A cysteine in a helix, flanked by hydrophobic side chains and lying beside a β-strand, marked the site on the target, a PKD domain-containing protein from an unclassified Flavobacterium. The binder was a nanobody (VHH). All structures and binding effects here are model predictions, and experiments might show otherwise.

Target sequence: MKKIATFIILGVVFFMTNSCGKDVEESIIDCLGETALASVKYAADPANPKKINFTYQYDGKGTLHSVKWTFGDGKTETVNGNTVSHIYETAGGYSAEGDAVVSINKSQCTLIHKKGVTVE

Starting nanobody: EVQLAESGGGLVEPGGSLRLSCAASGRTSNILAMGWGRQAPGKQRELVATITSAGTLYYVDSVKGRFTISRDNAKNTVYLQMNSLKPEDTAVYYCNALVPLAVGNYKVSWGQGTQVTVSS

Predicted structure:
């Protein structure tokens, strides 16, 4: 009687631990696959060269939920879409960053991409 | 937070070899995977090779048998040995790292890139 209960308990434990380890490896591959399909693009507004229109381009299979933008001038903004506009007060070179939250399968991934921006 | 520094890019003739290095610094103790992606002009970035903390290796089909990823855990450094280089391997090569934020939630960041040019 004890051997039957022991086998059931061991079977459940082994199955759960194997599942958890495999899920972590699958999440790693999923997030790496998604980050390769993301990038930051920008264009200056035609009417205002200090207004930069950013796009977080995401061509993956997951769902993009939000993008936290860090503009390189000390300001940030989180949006629920893939675009944002930002006005820089001073011309110069900036490093903008988009941190997109994407879900795919069982994983949530924060995909970080940077773009050098020249503001005239 | 993890900082990534690539080195080893350059100009090489077809059939030649290069070895890329990527040193990780900062909060490196929880890195679950490191690897390489590349982006050729006018093309989407693609994953090239990955090594996980569990020792799992991934290669894109076009580099299998020619490229080898390895890791020096004492230096928090990954290497990409690139042999039998072809003109189509010309790209900016980016190091990446994946760290957990929580169970099922991962952050992926990239280095600044190093240029590899294969031309006669």
């Amino acid at each position: 009687m004890k051997k039957i209960a022991t086998f059931i308990i061991l079977g459940v434990v082994f199955f759960m631990t194997n599942s958890c380890g495999k899920d972590v490896e699958e999440s790693i591959i999923d997030c790496l696959g998604e980050t390769a399909l993301a990038s930051v693009k920008y264009a200056a507004d035609p009417a205002n060269p200090k207004k930069i229109n950013f796009t977080y381009q995401y061509d993956g299979k997951g769902t993009l939920h939000s993008v936290k933008w860090t503009f390189g001038d000390g300001k940030t903004e989180t949006v629920n879409g893939n675009t944002v506009s930002h006005i820089y007060e001073t011309a110069g070179g900036y490093s903008a960053e988009g941190d997109a939250v994407v879900s795919i399968n069982k994983s949530q991934c924060t995909l970080i991409h940077k773009k050098g921006v020249t503001v005239e | 937070e993890v900082q990534l520094a690539e080195s080893g890019g350059g100009l090489v003739e077809p059939g030649g070899s290069l070895r890329l290095s990527c040193a990780a610094s900062g909060r490196t103790s929880n890195i679950l995977a490191m690897g390489w992606g590349r982006q050729a002009p006018g093309k989407q970035r693609e994953l090239v090779a990955t090594i996980t903390s569990a020792g799992t290796l991934y290669y894109v089909d076009s580099v299998k048998g020619r490229f080898t990823i390895s890791r020096d855990n004492a230096k928090n450094t990954v290497y990409l040995q690139m042999n039998s280089l072809k003109p189509e391997d010309t790209a900016v090569y980016y190091c990446n790292a994946l760290v957990p934020l929580a169970v099922g939630n991962y952050k992926v960041s990239w280095g600044q890139g190093t240029q590899v040019t294969v031309s006669s």

Residues are numbered sequentially along each chain, not by an antibody scheme. At the start, CDR3 paired its backbone with the target strand from Gln108 to Ile112, while all three CDRs and some framework residues met the target's helical stretch from Glu25 to Leu37. Each variant was made from the template, meaning the best design up to that point.

## Variant 1: Tyr106Arg

Tyr106 in CDR3 lay against target Ser27 and Cys31 and made backbone hydrogen bonds to target Gln108 and Thr110. With arginine there, predicted binding was far weaker. The complex could not be placed reliably, suggesting that a flexible, charged chain was no substitute for the ring.

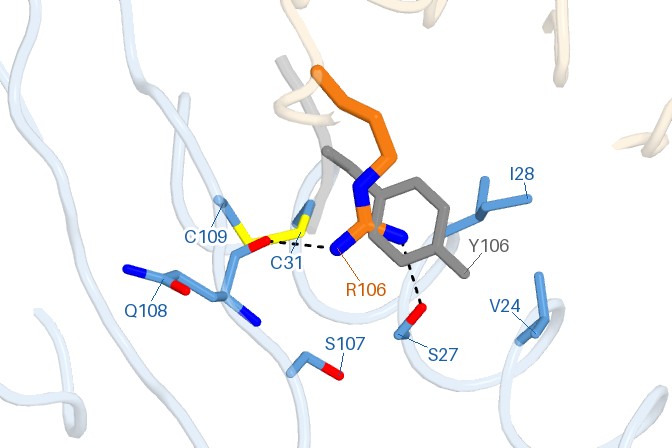
Tyr106Arg is shown with the old side chain gray, the new one orange, and target residues, including Ser27 and Cys31, blue. Here and below, any dashes link polar atoms that lie close in one sampled model; the text goes by what most predictions agree on, which may be fewer bonds.

## Variant 2: Thr56Arg

Thr56 in CDR2 hydrogen-bonded to target Glu25. Arginine left predicted binding about the same, and the template was kept. It rested against Glu25 without forming a salt bridge, so one modest contact probably replaced another.

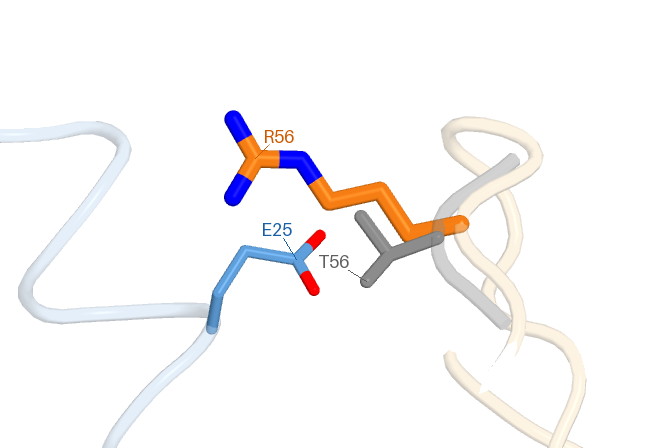
Thr56Arg is shown beside target Glu25.

## Variant 3: Gly104Asn

Gly104 in CDR3 bonded to target Gln108, backbone to backbone. The asparagine variant was a better predicted binder and became the template. The same bond remained, so the contacts did not explain the gain; replacing a flexible glycine may have steadied the loop.

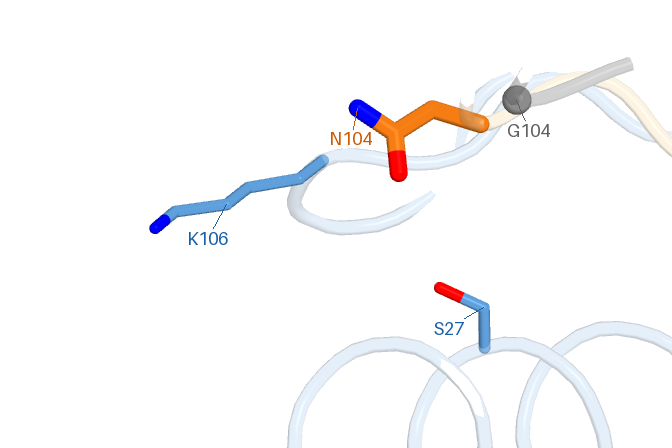
Gly104Asn is shown with target Ser27 and Lys106.

## Variant 4: Val103Asn

Val103 in CDR3 had no lasting contact with the target. Its replacement gave a much poorer predicted binder. Asn103 made no steady contact either, but neighbouring Asn104 lost its backbone bond to target Gln108, so valine probably helped shape the loop.

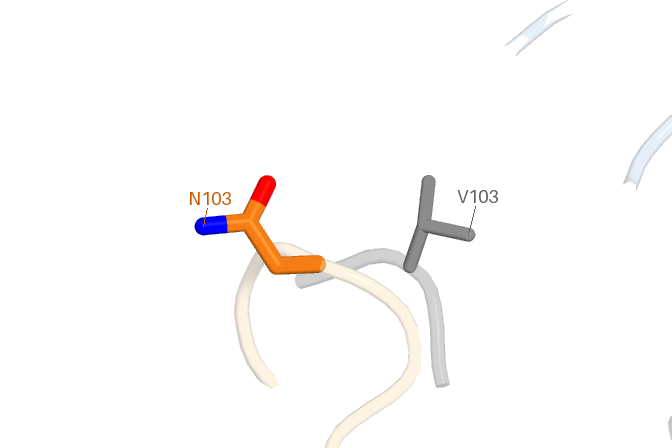
Val103Asn is shown with no target residue close enough to draw.

## Variant 5: Asn104Gly + Asn105Val + Lys107Arg

In CDR3, Asn104 and Asn105 met target Gln108, and Lys107 lay across target Thr110 and Ile112. Predicted binding was weaker. Those contacts persisted, and Arg107 added a salt bridge to target Asp99. Undoing the helpful Gly104Asn plausibly contributed to the loss.

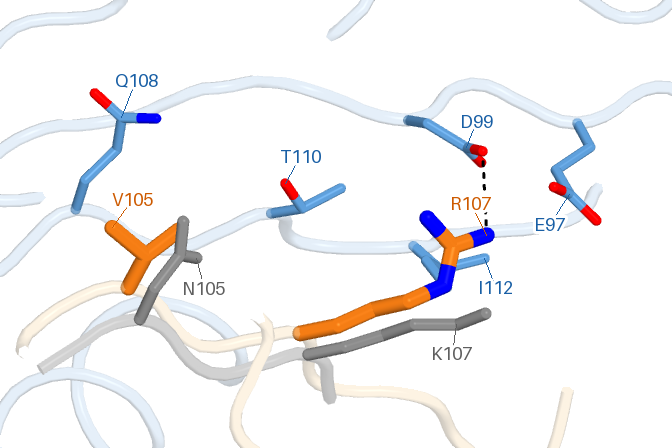
Lys107Arg and Asn105Val are shown with target Asp99, Gln108, Thr110 and Ile112.

## Variant 6: Val108Gln

Val108 in CDR3 nestled against target Cys31 and Thr35, its backbone paired with target Thr110 and Ile112. Glutamine made predicted binding far weaker. No dependable arrangement of the complex emerged; a longer, polar side chain probably fitted badly between helix and strand.

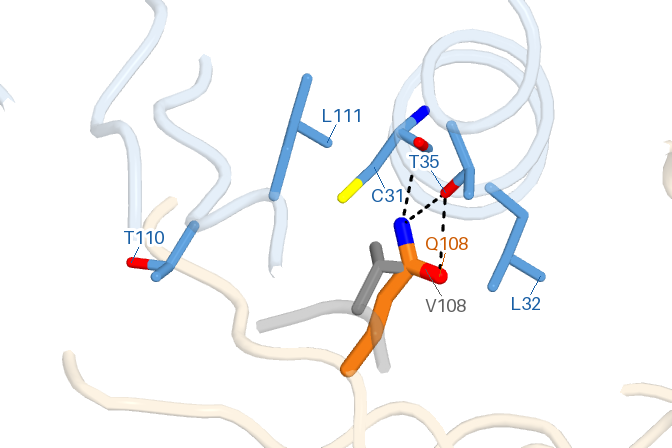
Val108Gln is shown among target Cys31, Leu32, Thr35 and Leu111.

## Variant 7: Thr56Phe

In this template, Thr56 only grazed target Glu25. The phenylalanine variant was a much poorer predicted binder. The ring pressed on Glu25, binder Thr52 lost its hydrogen bond and packing there, and framework contacts with target Ala36 shifted. Since arginine had been tolerated, hydrophobic bulk beside the carboxylate was a likelier problem than size alone.

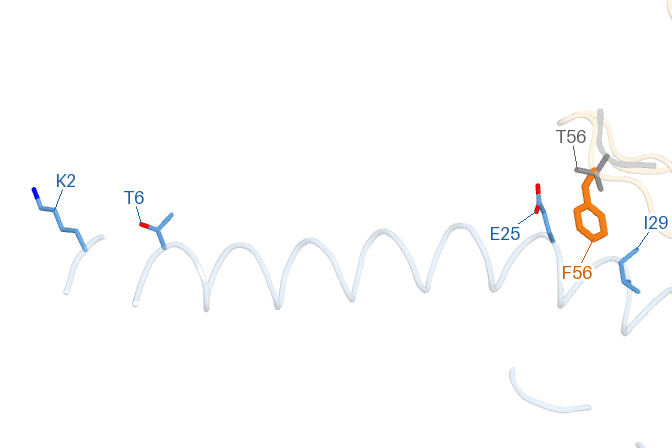
Thr56Phe is shown near target Glu25 and Ile29.

## Variant 8: Ala54Glu + Asn105Gly + Lys107Arg

Ala54 in CDR2 brushed target Glu25, while Asn105 rested on target Gln108 and Lys107 on target Thr110 and Ile112. Predicted binding became much weaker. Gly105 hardly reached Gln108, Arg107 kept only Ile112, and binder Asn104 lost its backbone bond. Looser strand pairing, or repulsion between the new Glu54 and target Glu25, could have been responsible.

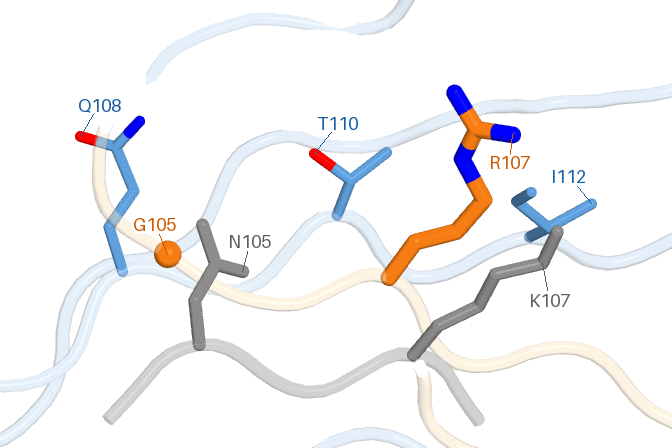
Lys107Arg and Asn105Gly are shown against target Gln108, Thr110 and Ile112.

## Variant 9: Leu98Ala

Leu98 in CDR3 covered Ile28 and Leu32 on the target helix. Shortening it produced a far poorer predicted binder. Ala98 reached only target Leu32 and, among other shifts, binder Trp110 lost its hydrogen bond to target Thr35. The methyl group probably left the hydrophobic centre underfilled.

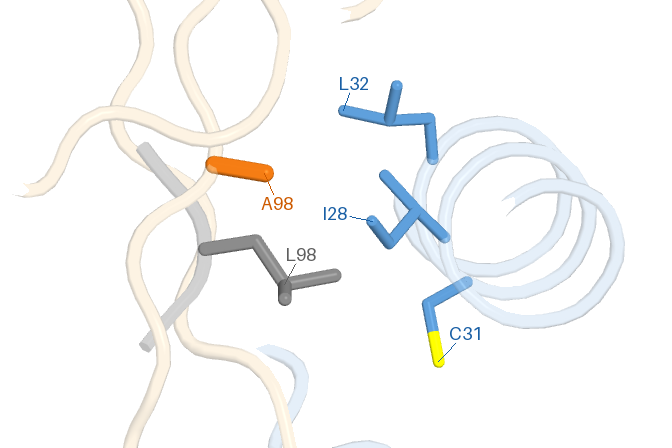
Leu98Ala is shown facing target Ile28, Cys31 and Leu32.

## Variant 10: Thr50Ala + Thr56Ile + Leu98Met

Thr50 in CDR2 touched target Leu32, Thr56 skimmed target Glu25, and Leu98 sat on target Ile28 and Leu32. Together, the replacements left predicted binding far weaker. Met98 added target Cys31 and Ile56 leaned on Glu25, but Ala50 made only glancing contact. Lost packing at position 50 or another hydrophobic residue at 56 may have hurt, though neither was isolated.

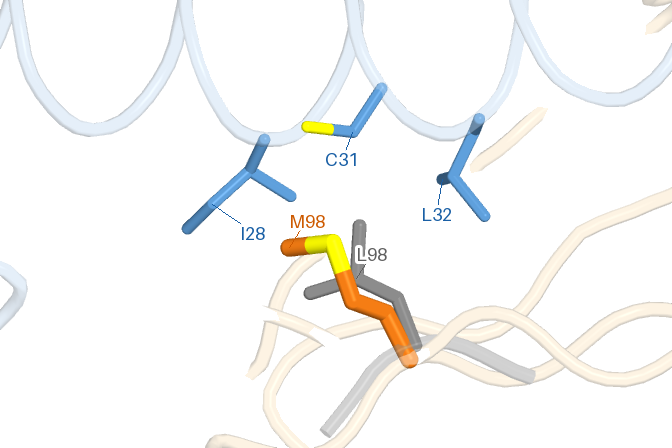
Leu98Met is shown with target Ile28, Cys31 and Leu32.

## Variant 11: Ser53Leu + Ala54Arg + Leu101Gly

In CDR2, Ser53 had no steady partner and Ala54 grazed target Glu25; Leu101 in CDR3 just reached target Thr110. This was a much poorer predicted binder. Arg54 lay against Glu25 without a salt bridge, Leu53 and Gly101 made no lasting contact, and binder Thr52 came off target Ile28. A change in either loop's shape was a possible cause.

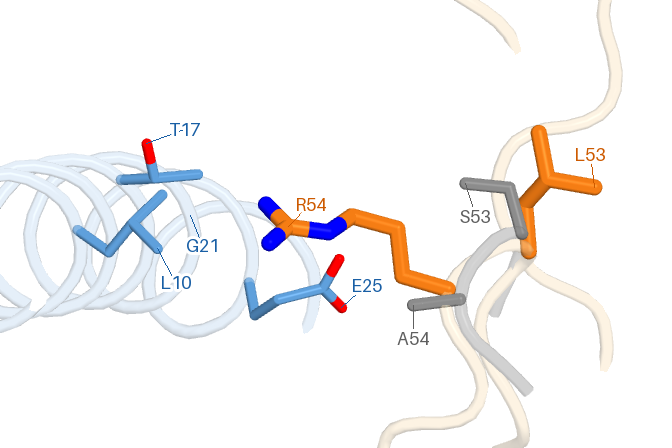
Ala54Arg and Ser53Leu are shown with target Thr17, Gly21 and Glu25.

## Variant 12: Leu57Ile + Leu101Val + Lys107His

Leu57 in CDR2 lacked a steady contact, Leu101 brushed target Thr110, and Lys107 spanned target Thr110 and Ile112. Predicted binding was stronger, and all three replacements entered the template. His107 kept both partners, while Ile57 and Val101 had none. Binder Tyr106 gained target Ser107, although binder Gln44 and Thr52 lost contacts with target Asp59 and Glu25, respectively. CDR3 may have seated better, but no single replacement could be credited.

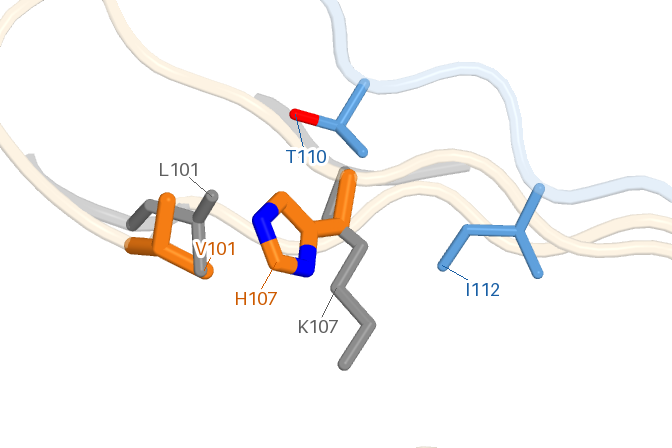
Lys107His and Leu101Val are shown beside target Thr110 and Ile112.

## Variant 13: Ala54Glu + Asn104Gly + Asn105Val

Ala54 now had no regular contact, while Asn104 and Asn105 both engaged target Gln108. The combination was a far poorer predicted binder. The Gln108 contacts survived, and binder His107 even gained a hydrogen bond to target Thr110. Glu54 came just within reach of target Glu25, so like charges may have compounded the loss of Asn104.

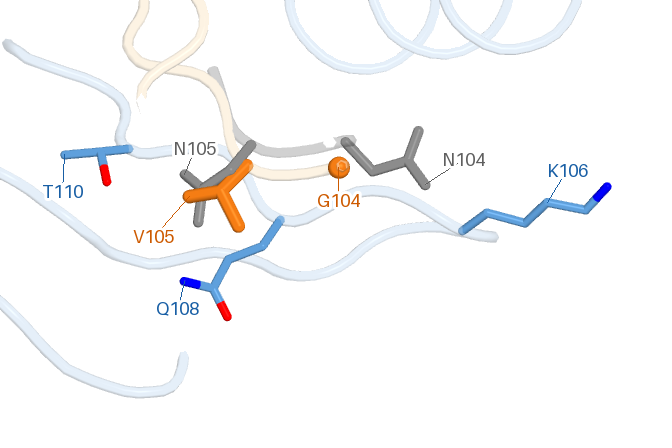
Asn104Gly and Asn105Val are shown with target Lys106, Gln108 and Thr110.

## Variant 14: Ala33Trp

Ala33 in CDR1 lightly touched target Ile28. Predicted binding was much weaker with tryptophan. The nanobody had no well-defined position on the target, probably because the indole found no room against the helix.

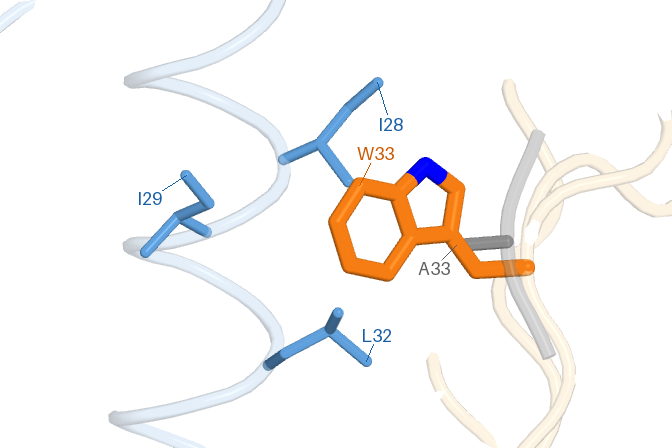
Ala33Trp is shown next to target Ile28, Ile29 and Leu32.

## Variant 15: Pro100Leu

Pro100 in CDR3 made no persistent contact with the target. Leucine gave a better predicted binder and was carried forward. It had no steady partner either, but hydrogen bonds appeared from binder Thr56 to target Glu25 and from binder Tyr106 to target Ser27. Lifting proline's backbone constraint may have let the loops settle more favourably.

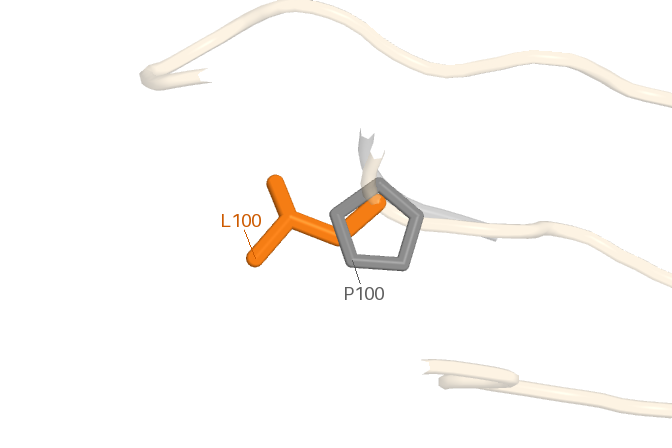
Pro100Leu is shown with no target residue within drawing range.

## Variant 16: Thr52Ile + Tyr106Glu + Val108Asn

Thr52 in CDR2 rested on target Ile28, while Tyr106 and Val108 paired with the target strand and both met target Cys31. Predicted binding was far weaker after these replacements. No trustworthy complex was obtained, as with the earlier polar replacements at 106 and 108, which made those two the likelier causes.

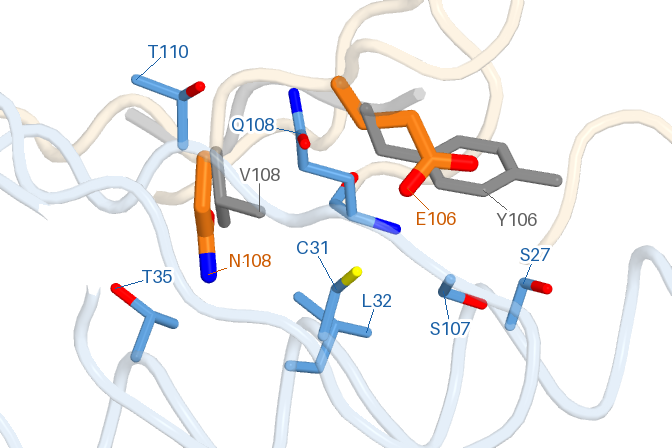
Tyr106Glu and Val108Asn are shown laid onto the template's pose, near target Ser27, Cys31 and Thr35.

## Variant 17: Thr56Ser + Ile57Lys + Val101Leu

Thr56 both lay against and hydrogen-bonded to target Glu25; Ile57 and Val101 had no steady partners. The result was a poorer predicted binder. Ser56 kept only the hydrogen bond, binder Asn105 let go of target Gln108, and binder His107 left target Ile112. These losses may have outweighed new hydrogen bonds to target Glu25 and Thr110.

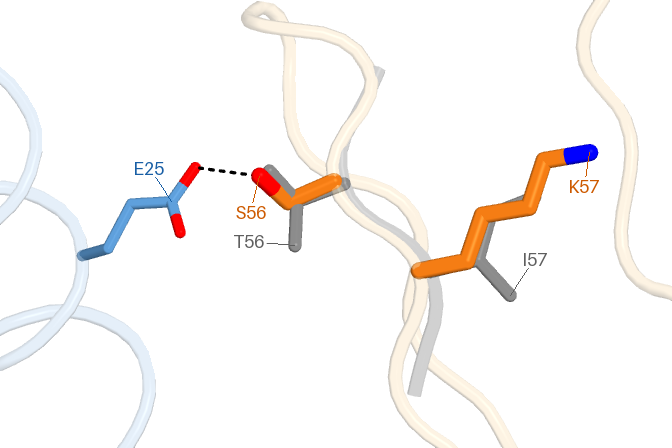
Thr56Ser and Ile57Lys are shown with target Glu25.

## Variant 18: Leu100Pro + Val101Leu + His107Lys

Three CDR3 positions returned to their starting residues; of those replaced, only His107 steadily touched the target, at Thr110 and Ile112. The reversal made predicted binding weaker. Lys107 kept both contacts and Leu101 grazed Thr110, but binder Tyr106 lost its hydrogen bond to target Ser27. That bond had arrived with Leu100, so the returning proline probably played a part.

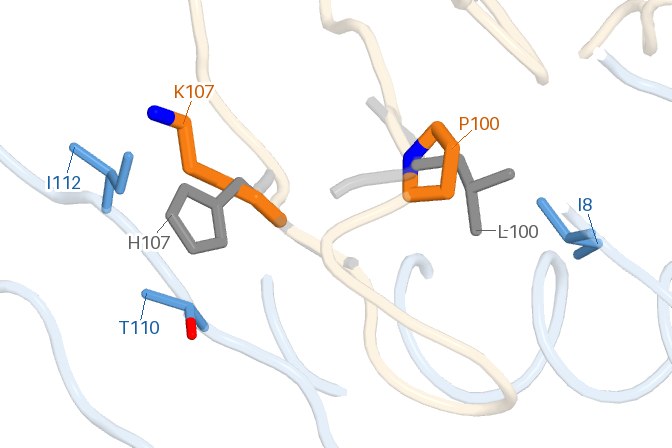
His107Lys and Leu100Pro are shown with target Ile8, Thr110 and Ile112.

## Variant 19: Tyr106Gln

Tyr106 hydrogen-bonded to target Ser27 and lay against target Ser27, Cys31 and Ser107. Glutamine yielded a much poorer predicted binder. It preserved the Ser27 bond and its own backbone pairing but packed only against Cys31, and binder Asn104 and Asn105 lost their hydrogen bonds to target Gln108. As with arginine, the ring's broad surface was probably what was missing.

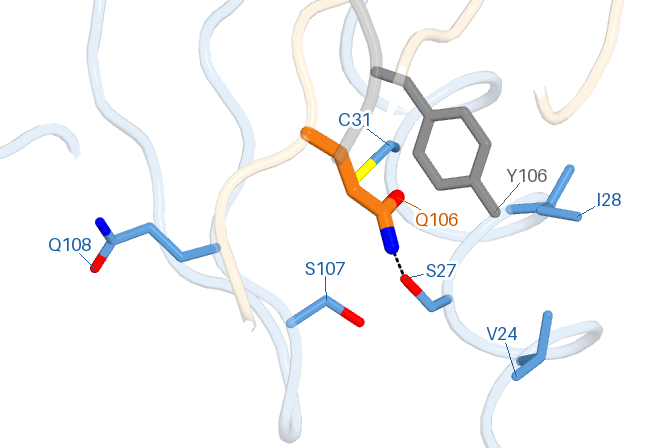
Tyr106Gln is shown among target Ser27, Cys31, Ser107 and Gln108.

## What the target wanted

The best design was variant 15, a far better predicted binder than the start, with a confidently modelled interface. It carried Leu57Ile + Pro100Leu + Leu101Val + Gly104Asn + Lys107His.

Final nanobody: EVQLAESGGGLVEPGGSLRLSCAASGRTSNILAMGWGRQAPGKQRELVATITSAGTIYYVDSVKGRFTISRDNAKNTVYLQMNSLKPEDTAVYYCNALVLVAVNNYHVSWGQGTQVTVSS

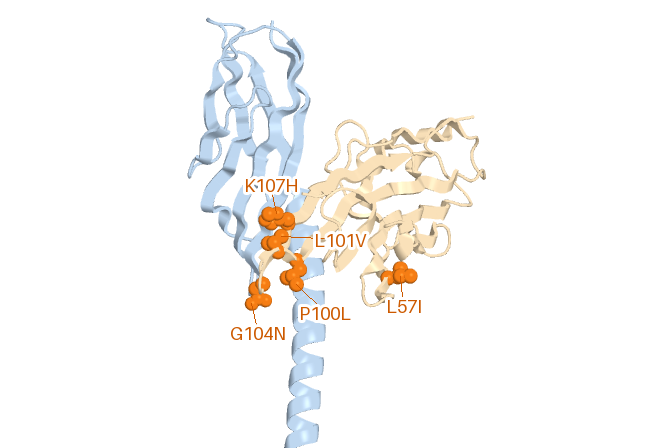
The final complex is shown with the target pale blue, the binder pale orange, and side chains that differ from the start as orange spheres.

The predictions favoured a CDR3 whose positions 104, 106 and 108 paired with the target strand while side chains gripped the helix. That called for an aromatic ring at binder position 106 and a compact hydrophobic residue at 108, both against target Cys31, and a leucine-sized side chain at 98 against target Ile28. Binder Leu47, Thr50 and Trp110 covered more of the helix, and position 33 did best kept small. Beside target Glu25, binder position 56 suited a polar residue such as threonine.

Predicted gains came around this core, from asparagine at binder position 104, leucine at 100, and Ile57, Val101 and His107 as a set. The predictions disfavoured charged or amide side chains at 106, amides at 108, hydrophobic bulk at 56 and, less certainly, an acid at 54. They also favoured keeping Val103, which, like Leu100, mattered without steadily touching the target.